# Mutating a nanobody against a Cro/CI family transcriptional regulator

The target is a Cro/CI family transcriptional regulator from Oceanospirillales.

Target sequence: MNTYQKLLKRFDGNKSRVAKALGISQPAVTQWKGVIPRSQADRVDELTGGEISIAEIVRDHRRARQVRDK

Starting nanobody, numbered sequentially along the chain: QVQLAETGGGLVQPGGARTLSCAASESGARIVIIGWYRQAPGKPRELVAEIYHNGIISYGDSLKGRFTISRDNAANTVNLQMNNLAPEDTALYYCNALALARGRLYTYWGQGTQVTVSS

Predicted complex (target, then binder):
Amino acid sequence: MNTYQKLLKRFDGNKSRVAKALGISQPAVTQWKGVIPRSQADRVDELTGGEISIAEIVRDHRRARQVRDK
Amino acid sequence: QVQLAETGGGLVQPGGARTLSCAASESGARIVIIGWYRQAPGKPRELVAEIYHNGIISYGDSLKGRFTISRDNAANTVNLQMNNLAPEDTALYYCNALALARGRLYTYWGQGTQVTVSS
């Protein structure tokens, strides 16, 4: 389970709840396409008290790019 | 830890108004979302209204602007003002919170308070 899936699960699978907690629109969350962007990493880390860390988000972002480029 | 205590339930006439209050008590925890759910007999539990830590408010779809949620930071309470009540608003109303504790998000529920709208 990647960082996006963990975040979504903590908010009951609800993209709208995720968006509101981060102060962004729900379409913005949908445009993540299952990978938390680096621009939101600090906010997600703070929101979750480090359960979902900047380092983990960056790692998942890089893994998603590598899979896509195959 | 979060403890939630609801007050303000009871019997209400149709067309009437009532305010529910949820007293929140947190120790070593930070509330991210706090609000109200309800469960009517024979129906699933549904969101009524909630407030996010950043002040954003969200309402359940079926309330047609009749309910208002607010937070009193001095009293550490979350209040639900209900107006123009109808028999279909009869339900057990629960305070609910999503809070950060011990490095993880947990969900907390109150015991609930009954609102009964008699026809």

Every structure here is computed, and every statement about binding is inferred from those structures, with nothing measured.

Mutant 1. For the E50->Q variant, predicted affinity declines steeply from the starting design, our first incumbent. In the nanobody's CDR2, E50 forms a salt bridge with R17 on a target helix. Glutamine has nearly the same shape but no charge, and the mutant finds no reliable pose, which suggests that the charge pairing helps anchor the complex.

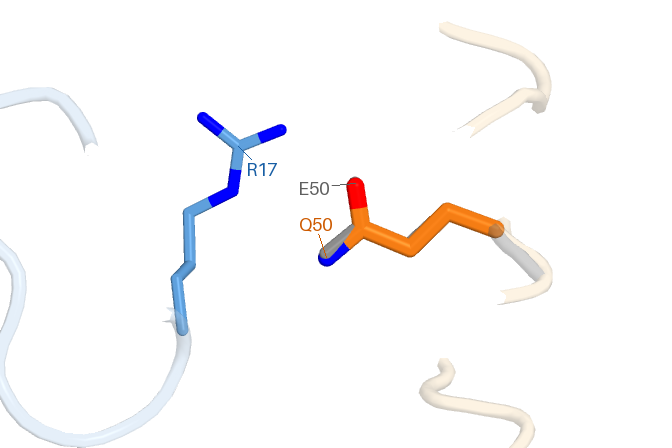
E50->Q is overlaid on the incumbent's pose beside target R17, with the old side chain gray, the new one orange and target residues blue. Throughout, dashed lines are the polar contacts of just the one model drawn; the discussion ignores those that don't recur across predictions.

Mutant 2. Looking at R30->I/E50->W, the predicted verdict is strongly unfavorable, with no dependable binding mode. In the incumbent, R30 of CDR1 hydrogen-bonds to the backbone of target E46. An isoleucine side chain cannot make that bond, and tryptophan cannot form a salt bridge with target R17. Either loss could be responsible.

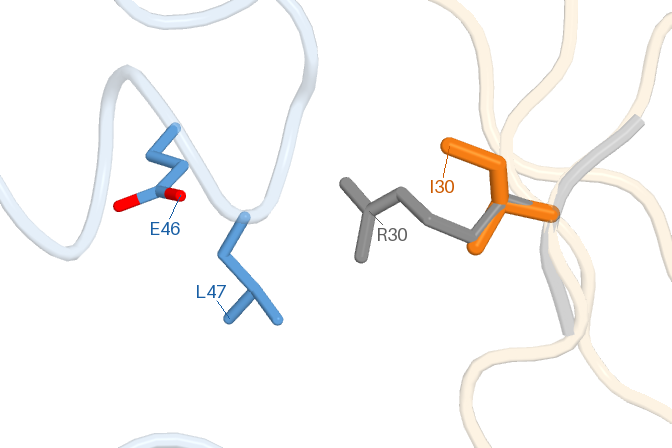
R30->I is overlaid on the incumbent's pose near target E46 and L47.

Mutant 3. Variant L100->T brings a predicted affinity gain and becomes the incumbent. This CDR3 position rests against target T48 and G49 both before and after. The new contacts arise farther along the loop: nanobody G103 and L105 make backbone hydrogen bonds with target E51, and L105 also reaches target T48. The smaller threonine may let CDR3 settle closer.

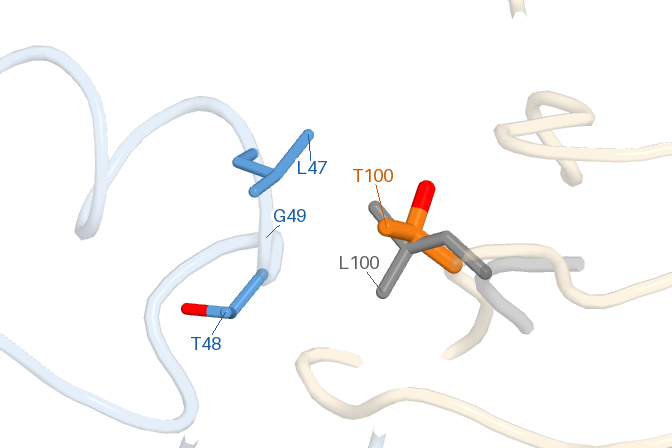
L100->T is shown with target L47, T48 and G49.

Mutant 4. As I read the prediction, V32->T is a loss for binding. The CDR1 valine lies against target F11, and threonine touches both F11 and L47, so no contact goes missing. Threonine does trade a methyl group for a hydroxyl, which probably suits these hydrophobic neighbors less well.

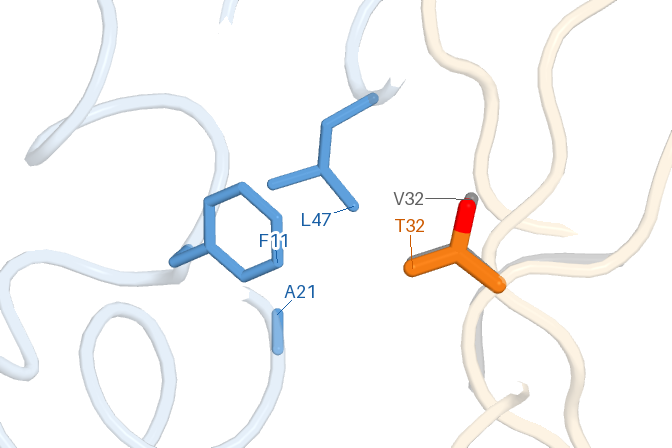
V32->T is shown with target F11, A21 and L47.

Mutant 5. For the R30->K/N54->Y variant, modelled affinity falls sharply and the pose becomes uncertain. Both original nanobody residues hydrogen-bond to target backbone, R30 at E46 and N54 of CDR2 at K20. Lysine keeps the charge with less reach, while tyrosine replaces a compact amide with a bulky ring. Their effects cannot be separated here.

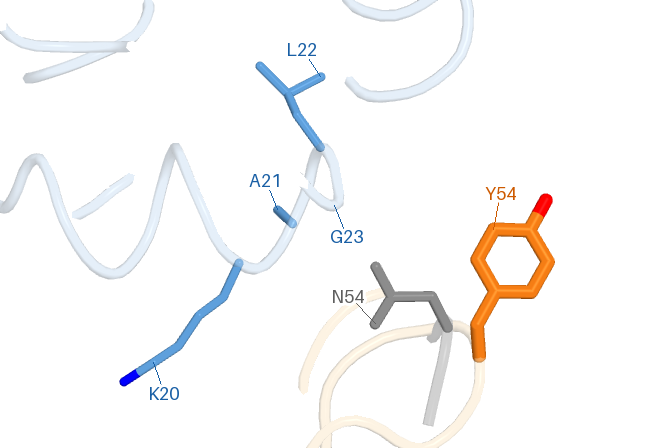
N54->Y is overlaid on the incumbent's pose near target K20, A21, L22 and G23.

Mutant 6. With L98->I, the computed verdict is heavily unfavorable. The CDR3 leucine presses against target F11, whereas isoleucine loses that contact and only grazes target R10 and R17. These side chains are isomers, so shape is the likely issue: branching nearer the backbone seems to spoil the fit to the ring.

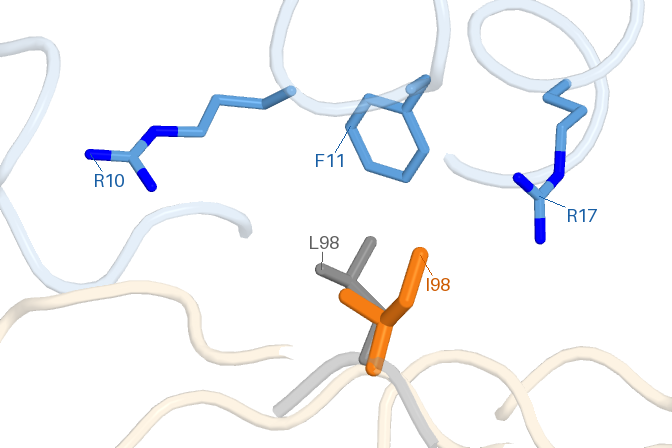
L98->I is shown with target R10, F11 and R17.

Mutant 7. Variant Y52->K gives a large predicted affinity loss, and no trustworthy pose emerges. The CDR2 tyrosine lies across target R17, K20 and A21, where a flat ring can rest on the hydrocarbon stems of the two basic residues. Lysine presumably gives up that packing while adding positive charge to an already positive patch.

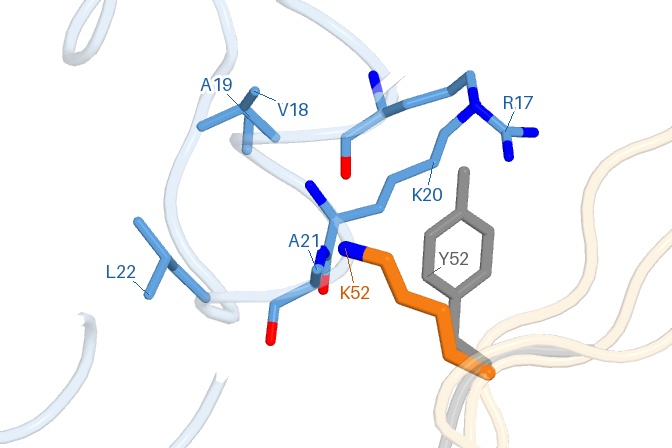
Y52->K is overlaid on the incumbent's pose beside target R17, K20 and A21.

Mutant 8. By my reading, V32->L is a major setback for predicted binding. Leucine contacts target L47 in place of the F11 that valine touches. Together with the threonine result, this suggests that nanobody position 32 needs a side chain that is both nonpolar and compact.

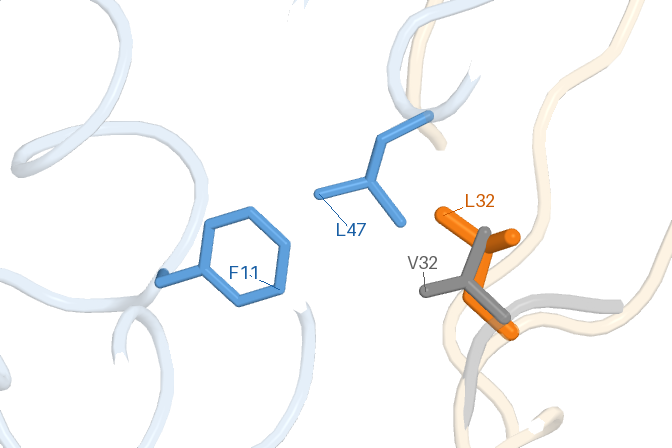
V32->L is shown with target F11 and L47.

Mutant 9. For the Y52->R variant, expected affinity drops a long way, again without a credible pose. Arginine has a flat tip that can stack somewhat like a ring. Like lysine, however, it is flexible and positive, probably a poor substitute for tyrosine against target R17, K20 and A21.

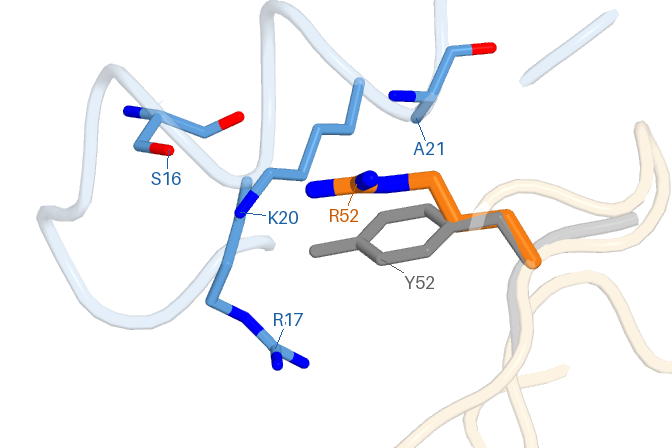
Y52->R is overlaid on the incumbent's pose beside target S16, R17, K20 and A21.

Mutant 10. Turning to I56->K/L105->R, the predicted verdict is very unfavorable, and the complex has no well-defined arrangement. In the incumbent, I56 of CDR2 leans on target K20, and L105 of CDR3 fits against target R10, F11 and T48. Each mutation replaces a hydrophobic contact with a positive charge beside a basic target residue, so either or both could be at fault.

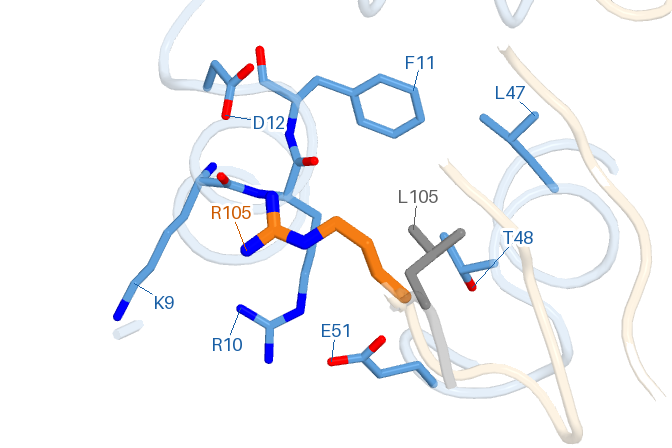
L105->R is overlaid on the incumbent's pose near target R10, F11, T48 and E51.

Mutant 11. Variant G103->R/Y106->R yields a gain in predicted affinity and takes over as the incumbent, retaining T100. In CDR3, R103 gives up the glycine's backbone hydrogen bond with target E51 and only brushes the stretch from T48 to E51. Nanobody position 106 has no persistent contact before or after. The contacts do not explain the gain, and neither mutation can be credited alone.

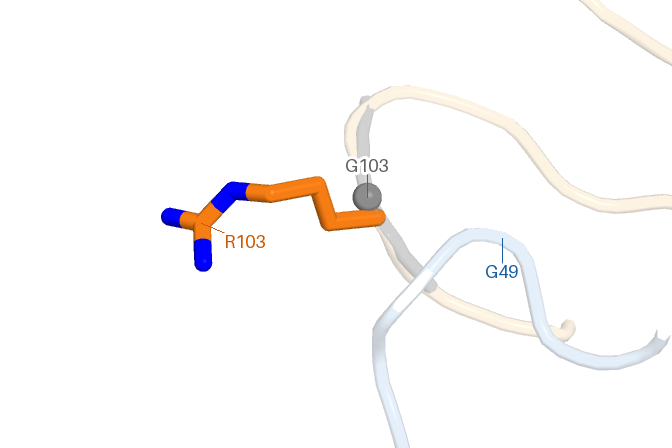
G103->R is shown with target G49.

Mutant 12. As I see it, N54->L/I56->Y makes little difference to predicted binding, so the incumbent stays. L54 loses the hydrogen bond to the backbone of target K20 and merely skims K20 through G23, while Y56 packs against K20 as isoleucine does. Elsewhere, nanobody V32, H53 and T100 lose their packing with target F11, L47 and T48, respectively. Nanobody T100, R103 and R104 gain hydrogen bonds to the backbone of target L47, G49 and T48, which may offset those losses.

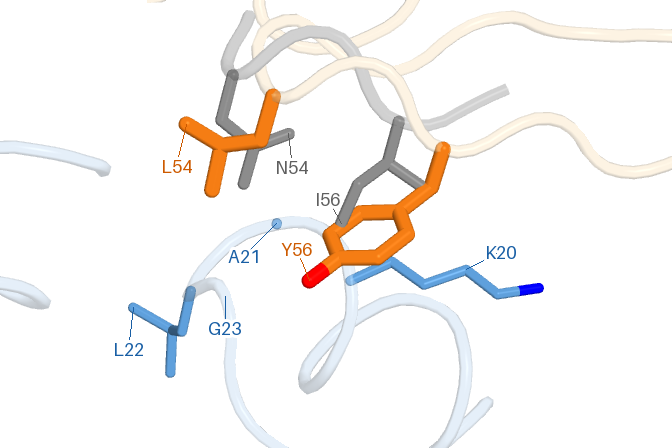
N54->L/I56->Y is shown with target K20, A21, L22 and G23.

Mutant 13. For the R102->D variant, computed affinity holds steady, and the incumbent keeps its arginine. Neither side chain makes lasting contact with the target, which probably explains why this CDR3 position tolerates a full charge reversal.

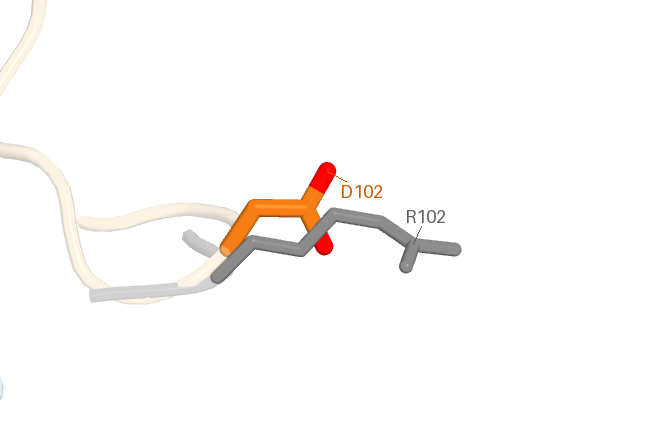
R102->D is shown with no target residue close enough to draw.

Mutant 14. Looking at E50->T/L98->R, the modelled verdict is decidedly unfavorable, with no convincing pose. Threonine removes the charge that pairs with target R17, and arginine puts a charged group where leucine meets target F11. Both positions have already proved sensitive on their own, so both may contribute.

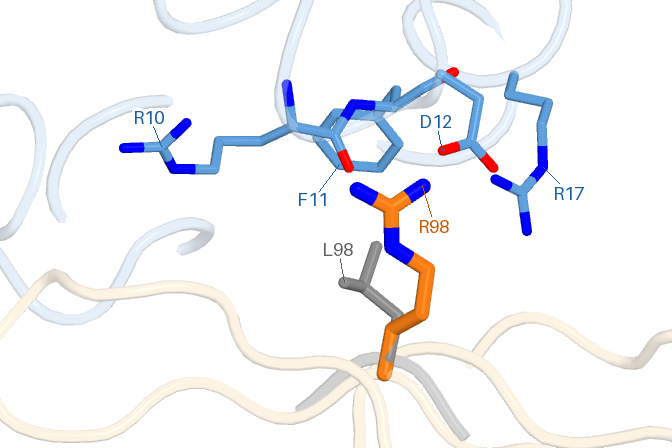
L98->R is overlaid on the incumbent's pose near target R10, F11, D12 and R17.

Mutant 15. Variant L105->V shows a predicted affinity loss. Valine keeps the packing against target R10 and T48 and the backbone hydrogen bond to E51, but no longer reaches F11. Nanobody R104 also moves away from the like-charged target R10, yet any relief from that seems too small to repay the lost hydrophobic contact.

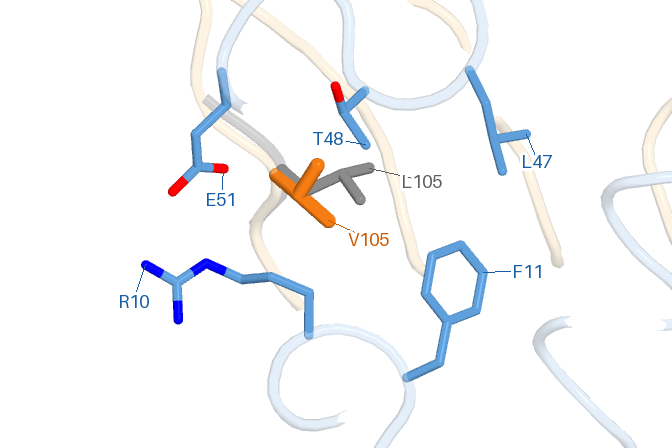
L105->V is shown with target R10, F11, L47, T48 and E51.

Mutant 16. To my eye, A101->R is a gain for predicted binding, and it joins T100, R103 and R106 in the new incumbent. Neither alanine nor arginine contacts the target consistently, so the effect appears indirect. Nanobody R106 now forms a salt bridge with target E51, while replacing R104 as the positive charge near target R10. A shift in CDR3 that allows this bridge is a plausible explanation.

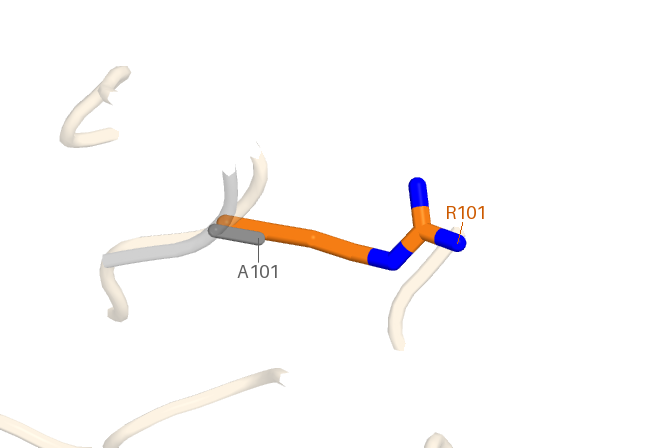
A101->R is shown with no target residue near enough to draw.

Mutant 17. For the Y52->W variant, predicted affinity declines drastically and no pose can be trusted. Tryptophan is aromatic and uncharged, so those properties alone are not enough. Its larger double ring may not fit where tyrosine meets target R17, K20 and A21.

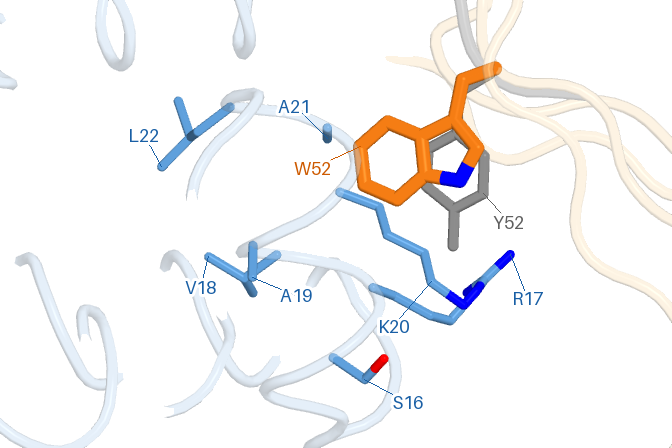
Y52->W is overlaid on the incumbent's pose beside target R17, K20 and A21.

Mutant 18. With Y52->F, the predicted verdict is neutral, and the incumbent stands. Phenylalanine covers the same target residues as tyrosine: R17, K20 and A21. The hydroxyl therefore looks dispensable, and the four substitutions at this position point to a need for a single six-membered ring.

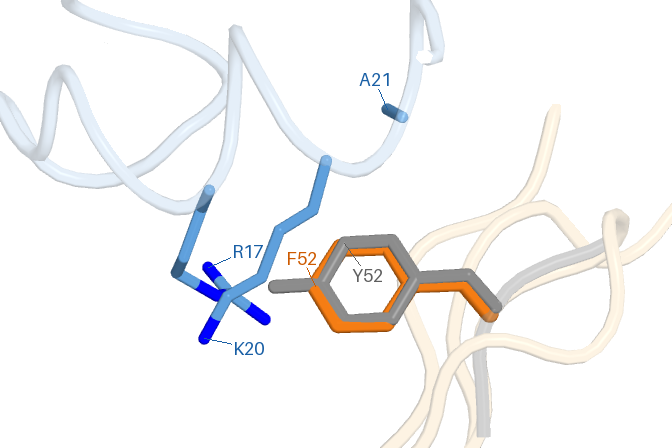
Y52->F is shown with target R17, K20 and A21.

The best design overall is mutant 16, which carries L100->T/A101->R/G103->R/Y106->R, all in CDR3. It is predicted to bind far better than the starting nanobody, with a confidently modelled interface in which R103 now hydrogen-bonds to the backbone of target G50.

Final sequence: QVQLAETGGGLVQPGGARTLSCAASESGARIVIIGWYRQAPGKPRELVAEIYHNGIISYGDSLKGRFTISRDNAANTVNLQMNNLAPEDTALYYCNALATRRRRLRTYWGQGTQVTVSS

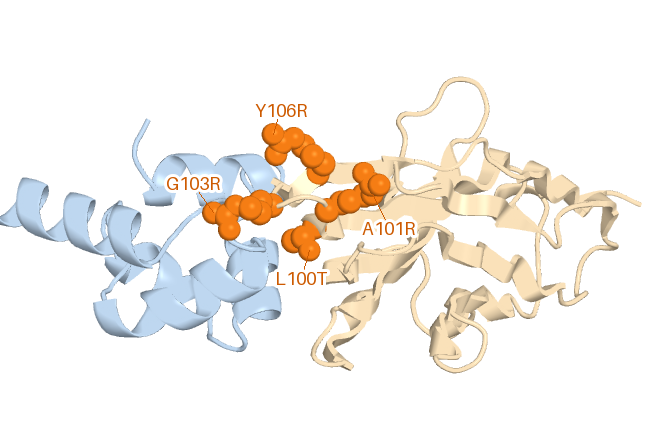
The final complex has the target in pale blue, the nanobody in pale orange and the side chains that differ from the start as orange spheres.

For this target, the predictions favor a closely fitted hydrophobic cluster around F11, supplied by nanobody V32, I33, L98 and L105. Valine is preferred at 32 and leucine at 98 and 105, where even conservative swaps cost predicted affinity. The target's basic helix calls for a negative charge at nanobody position 50, opposite R17, and tyrosine or phenylalanine at 52, across R17, K20 and A21. Nanobody R30, H53 and N54 add hydrogen bonds to target backbone, though none is tested alone and the N54 bond can be lost in one double mutant with little predicted change.

The room for improvement lies in CDR3, near target T48 through E51. There the predictions favor threonine over leucine at nanobody position 100, and arginines at 101, 103 and 106, the last two tested only together and R106 pairing with E51. They argue against removing the charge at 50, placing a basic residue or tryptophan at 52, and altering the size, branching or polarity of the side chains that meet target F11.